Engineer: A tryptophan stands on a helix beside a glycine-rich loop in our target, acylphosphatase from Alcanivorax borkumensis. The binder is a nanobody.

Target: MTTKHVLVSGIVQGVGYRAWARQEATRRNLTGWVRNCADGRVEALLEGEADAVDDMLNAMHQGPALAQVDRILVEEGNNDDDGPRSTHFEVT

Starting nanobody: EVQLVESGGGLVQPGRSLTLSCAASGFTFSDFSMGWYRQAPGKQRELVAAINLGRANYADSVKGRFTISRDNAKNSIYLQMNSLRPEDTALYYCAAVSDNVYEYYWGQGTQVTVSS

The two are predicted to dock like this:
Amino acid sequence: MTTKHVLVSGIVQGVGYRAWARQEATRRNLTGWVRNCADGRVEALLEGEADAVDDMLNAMHQGPALAQVDRILVEEGNNDDDGPRSTHFEVT
Amino acid sequence: EVQLVESGGGLVQPGRSLTLSCAASGFTFSDFSMGWYRQAPGKQRELVAAINLGRANYADSVKGRFTISRDNAKNSIYLQMNSLRPEDTALYYCAAVSDNVYEYYWGQGTQVTVSS
Repeated sequence: MTTKHVLVSGIVQGVGYRAWARQEATRRNLTGWVRNCADGRVEALLEGEADAVDDMLNAMHQGPALAQVDRILVEEGNNDDDGPRSTHFEVT
Repeated sequence: EVQLVESGGGLVQPGRSLTLSCAASGFTFSDFSMGWYRQAPGKQRELVAAINLGRANYADSVKGRFTISRDNAKNSIYLQMNSLRPEDTALYYCAAVSDNVYEYYWGQGTQVTVSS
């Protein structure tokens, strides 16, 4: 089980990125969350099997059709109990 | 049923300006993010500009030259294209996506050709 915290930069808000991310993470049996940041980036927490998390990260570099991803900053995630629900992936 | 109809394309000389329009129907306009894509012959379709609740984002290649805008009363978005260059030649598509259900809708495209 791996947890990754990511920040996605580029043209990533207003392009369906969060709904796309929920669909793709759910398909990979990942839990966590995704949200829009005030600075224009998309922030996500990805939790699950290491190979599935890595596959999701690769997919996030492309994103949905209207997105243009410039950079993804990846950090090890927190195990904060105030974090995302462990049973599903949600848009916040 | 969702419909997106682009207009305003044409042949223009380099350095000139052109305004594209996209009229939308068949959905609650305020619930959708919208944008412009373009596709040149032999190339992949690329994002040009997107707009969501008044926030606009642009591809680096068009920043400072293109402006996207949204008129909710007319259910329309626009793309003001200034200082046009030959590399801006492409078929320009209007697109709409709902954040609630990941589903993209596309218009038929309007051709922009920038040539001497």

Analyst: That tryptophan is W20. Numbering runs sequentially along each chain, with no antibody scheme. The structures and outcomes are all predictions, with no measurements behind them.

Engineer: The start is our working design, and it has no reliable pose, so its contacts are unknown. Is binding worse or better with D99F in the nanobody's CDR3?

Analyst: Worse, by prediction. A small acid becomes an aromatic ring, but the mutant has no dependable pose to explain the loss.

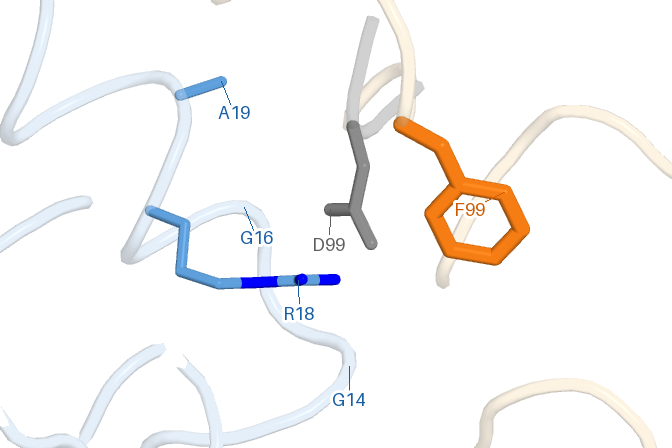
D99F is shown near target G14, G16, R18 and A19, with the old side chain gray, the new one orange and target residues blue. Dashes in these pictures mark polar contacts in a single prediction; the description keeps to bonds found in a majority of the models.

Engineer: Would N57L, in CDR2, hurt the binder's grip?

Analyst: Yes, it is expected to weaken binding. Leucine cannot form the amide's hydrogen bonds, though neither residue has identifiable partners.

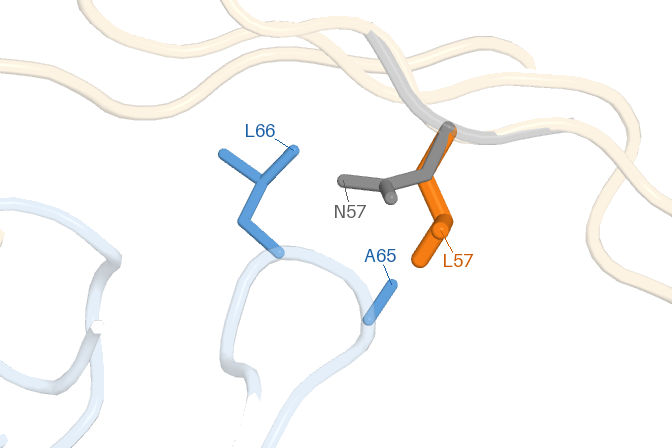
N57L is shown near target A65 and L66, with the old binder overlaid on the new pose.

Engineer: Would a mutant with A59Q in CDR2 and Y104W in CDR3 be preferred over the working design?

Analyst: No, the working design is predicted to bind better. Both side chains grow, and their effects cannot be separated.

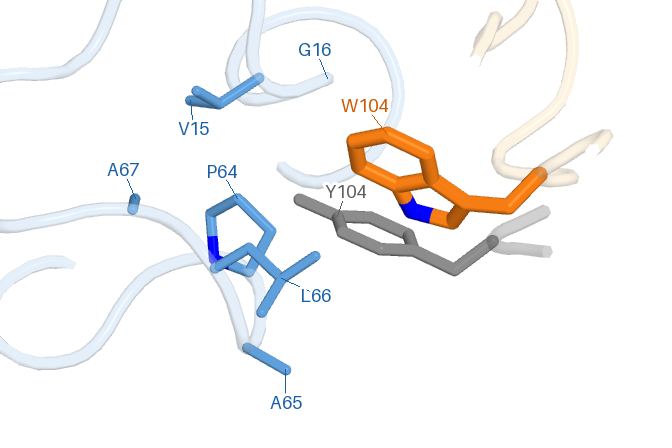
Y104W is shown near target V15, G16 and P64 through A67.

Engineer: Is binding worse or better with S33Y in CDR1?

Analyst: Worse, as modelled. Tyrosine may be too bulky for serine's place, but the pose is too uncertain to tell.

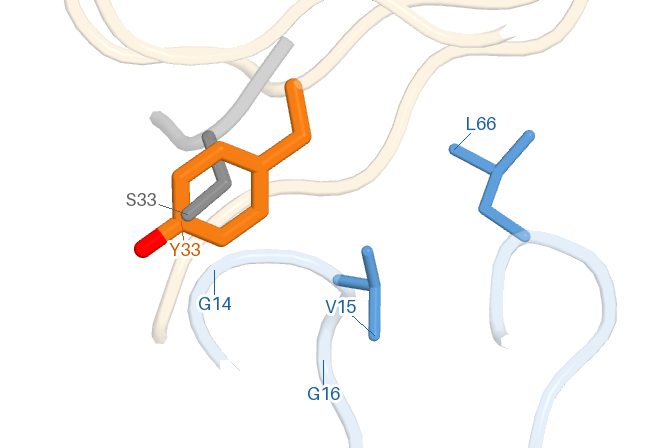
S33Y is shown near target G14, V15, G16 and L66.

Engineer: Would Y102V in CDR3 loosen the binder's hold?

Analyst: Yes, predicted binding weakens. Valine gives up both the ring and the hydroxyl, and either might matter.

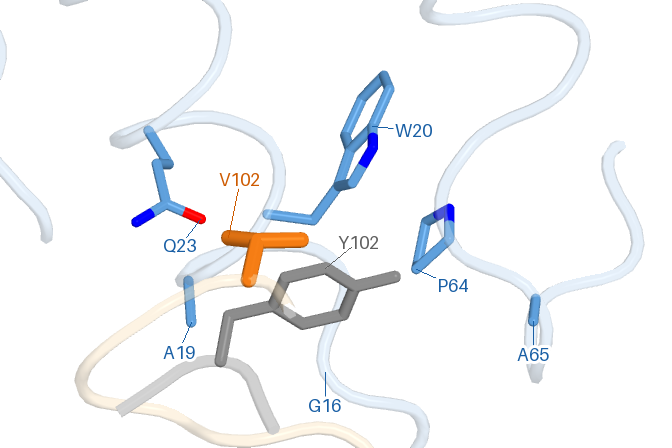
Y102V is shown near target A19, W20, P64 and A65.

Engineer: Would R55L in CDR2, together with Y102Q, be preferred for engaging the target?

Analyst: No, the computed preference stays with the working design. Glutamine is polar but ringless; with two substitutions and no settled pose, the cause remains open.

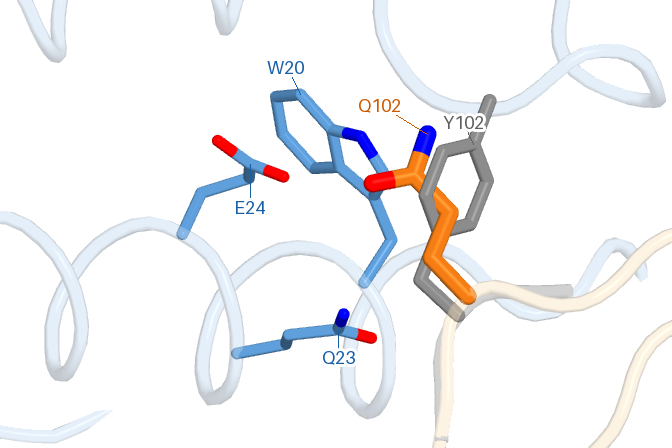
Y102Q is shown near target W20, Q23 and E24, with the old binder overlaid on the new pose.

Engineer: Is binding worse or better with M34L in CDR1 and A50I in CDR2?

Analyst: Neither; it is predicted to be about the same. Both positions stay nonpolar, and neither substitution is kept.

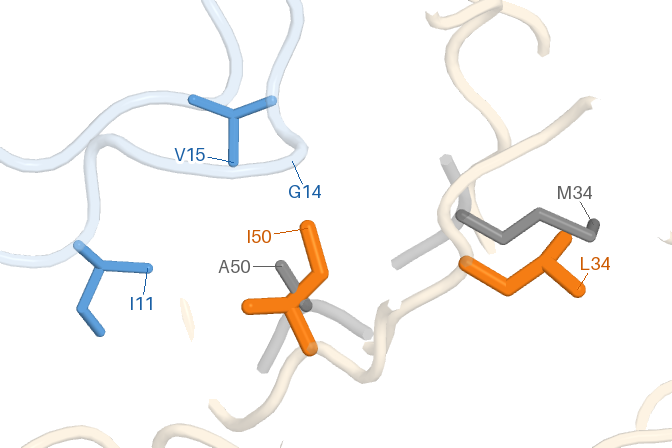
A50I and M34L are shown with target I11, G14 and V15.

Engineer: Would pairing R55L with Y104R hurt the grip?

Analyst: Yes, modelled binding is weaker. A positive charge moves from CDR2 to CDR3 and a ring disappears, but no trustworthy contacts show which matters.

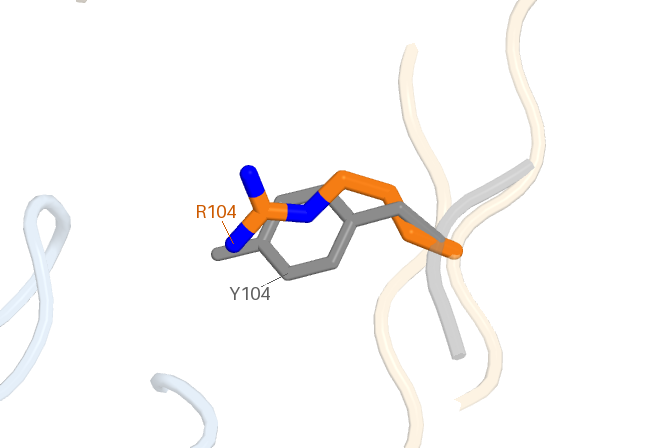
Y104R is shown with the old binder overlaid on the new pose and no target residue close enough to draw.

Engineer: Would R55G alone be preferred over the working design?

Analyst: No, neither is predicted to bind appreciably better, so arginine stays. Its side chain appears to contribute little overall.

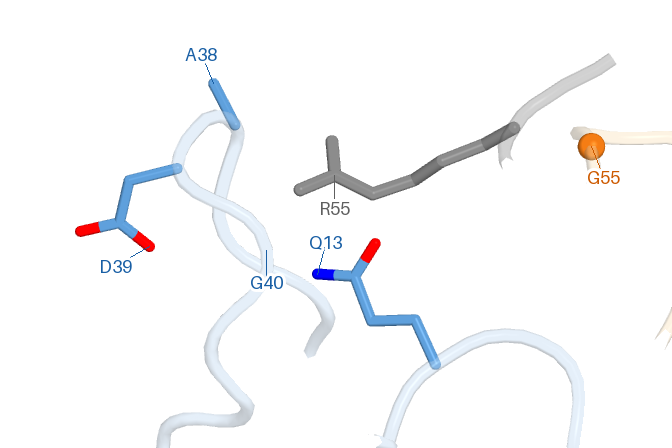
R55G is shown near target Q13, A38, D39 and G40.

Engineer: Is binding worse or better with N52H in CDR2 plus Y102W?

Analyst: Worse, in the prediction. Tryptophan may be a poor stand-in for tyrosine, but the histidine could equally be responsible.

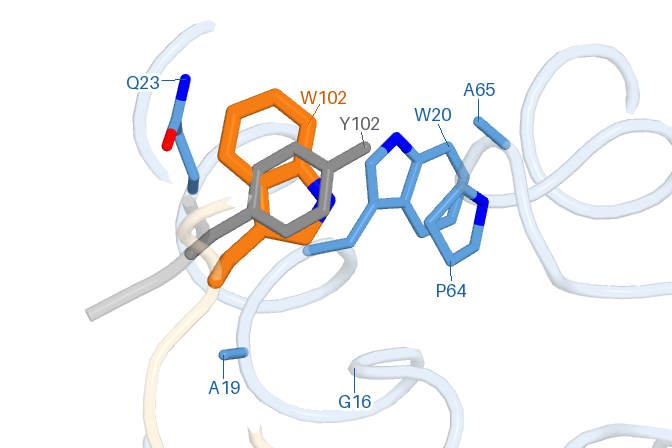
Y102W is shown near target A19, W20, P64 and A65.

Engineer: Would Y102R by itself weaken the hold?

Analyst: Yes, it is expected to. Since valine also loses here, the position seems to favor something about tyrosine, although the contacts remain unresolved.

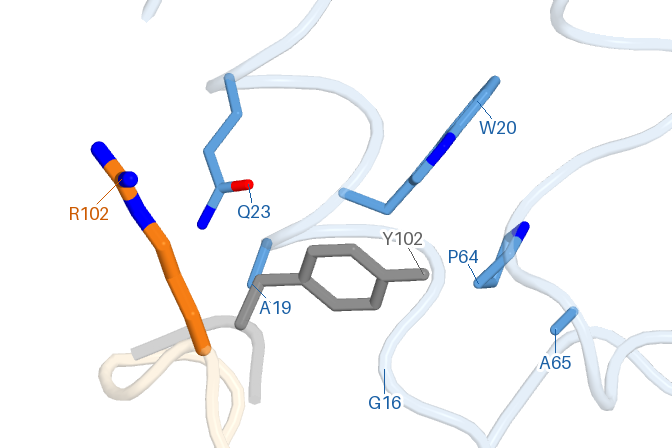
Y102R is shown near target A19, W20, Q23 and P64.

Engineer: Binder A95, at the base of CDR3, has no assignable contacts. Would A95I be preferred?

Analyst: Yes, it is predicted to bind better and becomes the working design. There is now a credible pose, with I95 resting against target L66. The larger branched side chain probably reaches a hydrophobic surface that alanine's methyl cannot cover.

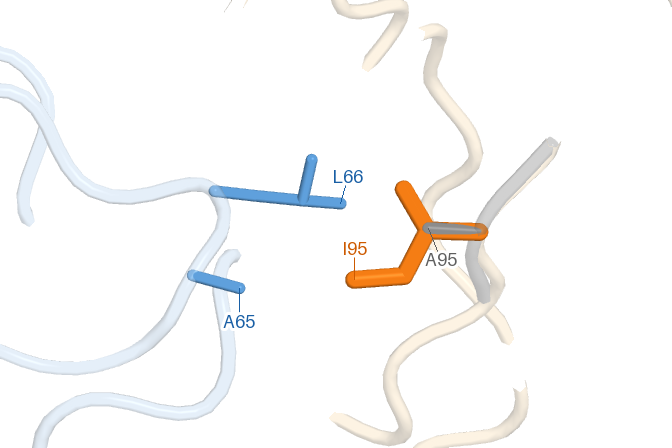
A95I is shown near target A65 and L66, with the old binder overlaid on the new pose.

Engineer: In that design, V101 of CDR3 only grazes target A19. Is binding worse or better with V101I?

Analyst: Neither; computed binding is essentially unchanged, and valine stays. Isoleucine also just brushes A19, suggesting the extra carbon finds little to bury. Binder D99 loses a hydrogen bond to the target's G14 backbone, without evident net cost.

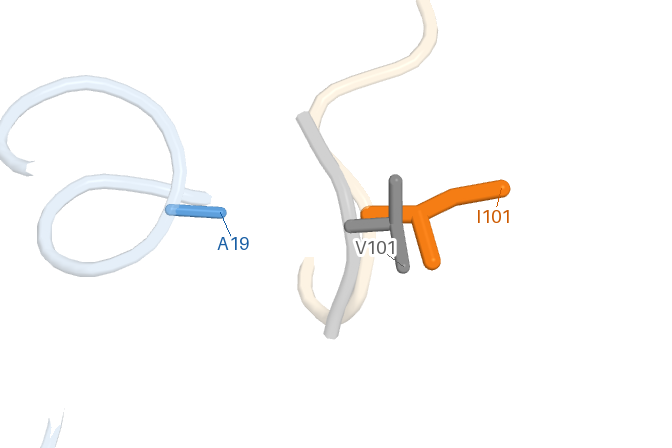
V101I is shown beside target A19.

Engineer: Binder N52 makes only glancing contact with target I11, G14, V15 and L66. Would N52V hurt the grip?

Analyst: No, it greatly improves predicted binding and is carried forward. V52 nestles against target I11, G14 and V15, and neighboring binder L53 now lies against G14. Valine likely suits this nonpolar patch better than an amide, which is costly to bury without hydrogen-bond partners. The earlier loss with polar histidine fits that reading, though it came with a second substitution.

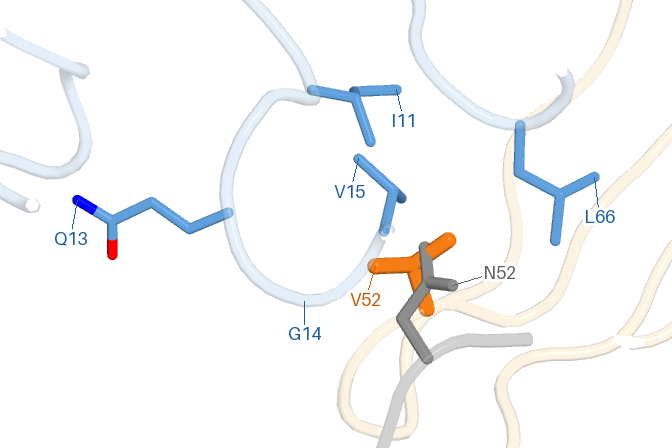
N52V is shown near target I11, Q13, G14, V15 and L66.

Engineer: In CDR3, N100 skims target A19, and Y104 has no consistent target contact. Would N100E with Y104K be preferred over the working design?

Analyst: Yes, modelled binding is better, and both are kept. E100 still only skims A19, and K104 lightly meets target A65. Elsewhere, binder V97 gains packing against target V15, and binder Y102 gains a hydrogen bond to the A65 backbone. The benefit may be indirect, through how CDR3 settles, and neither substitution can take sole credit.

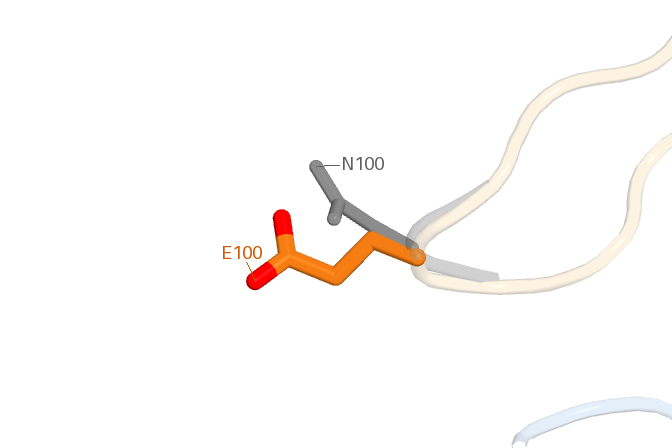
N100E is shown with no target residue close enough to draw.

Engineer: Binder D99 now hydrogen-bonds to the backbone of target G14, V15 and G16, sits against G14, and forms a salt bridge with target R18. Is binding worse or better with D99A?

Analyst: Far worse, by prediction, so aspartate stays. Alanine retains only the G14 packing, while binder Y102 loses its contact with target G16 and its bond to target A65. Binder E100 picks up a salt bridge to R18 without making up the loss. That suggests charge alone is insufficient: a carboxylate placed where it can accept the loop's backbone hydrogen bonds probably anchors CDR3. Phenylalanine cannot supply that either.

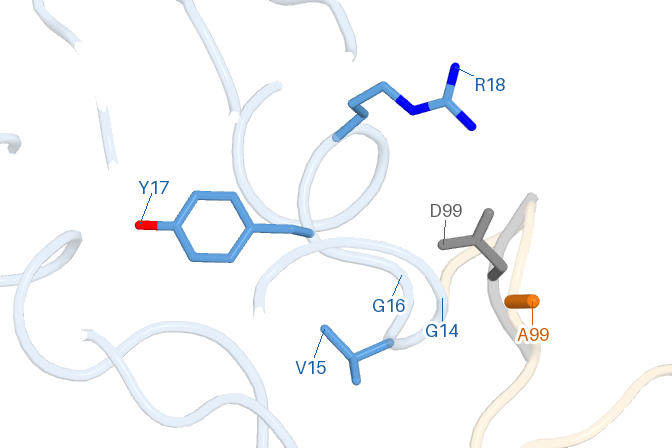
D99A is shown near target G14, V15, G16, Y17 and R18.

Engineer: Binder Y102 lies against target G16, A19, W20 and P64 and hydrogen-bonds to the A65 backbone. Would Y102K hurt the grip?

Analyst: Yes, predicted binding falls sharply, and tyrosine stays. Lysine trades all those contacts for packing against target Q23. A flexible, charged chain apparently cannot replace a flat ring that fits between helix and loop while presenting a hydroxyl.

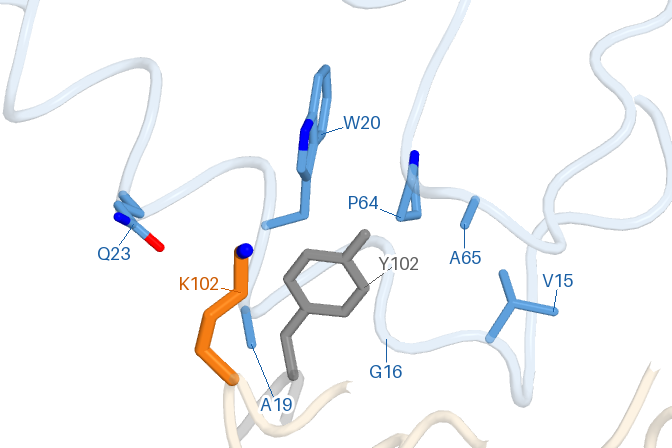
Y102K is shown near target G16, A19, W20, Q23, P64 and A65.

Engineer: Which design is best overall?

Analyst: The one carrying N52V, A95I, N100E and Y104K. It is predicted to bind far better than the start, with a confidently modelled interface.

Final nanobody: EVQLVESGGGLVQPGRSLTLSCAASGFTFSDFSMGWYRQAPGKQRELVAAIVLGRANYADSVKGRFTISRDNAKNSIYLQMNSLRPEDTALYYCIAVSDEVYEKYWGQGTQVTVSS

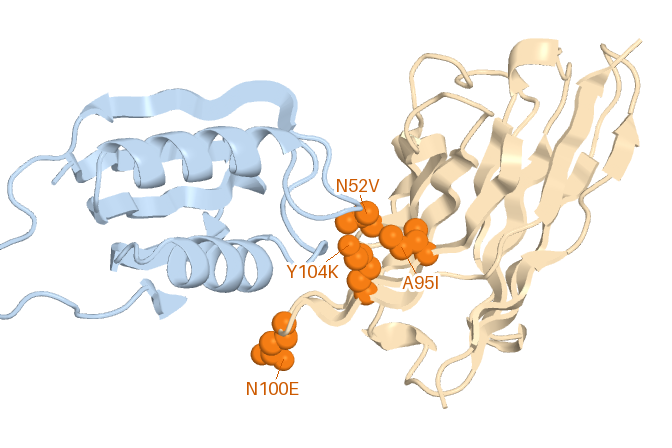
The final complex is shown with the target pale blue, the binder pale orange and the side chains that differ from the start as orange spheres.

Engineer: What does this target want from a binder?

Analyst: The predictions favor two anchors in CDR3. One is aspartate at 99, engaging the target's G14 to G16 backbone and R18. The other is tyrosine at 102, with its ring against target W20 and P64 and a hydrogen bond to A65.

Around them, the predictions favor branched hydrophobic side chains: binder V52 on target I11, G14 and V15, and binder I95 on target L66. Binder V97 spans target V15 and L66, while binder S33 and framework Y37 hydrogen-bond to the target backbone at G14 and A65, respectively. Binder E100 and K104 are favored as a pair, and positions 55 and 101 show some tolerance.

The predictions argue against removing the carboxylate at binder position 99, exchanging the ring at 102 for a small or positively charged side chain, or placing tyrosine at 33 or leucine at 57.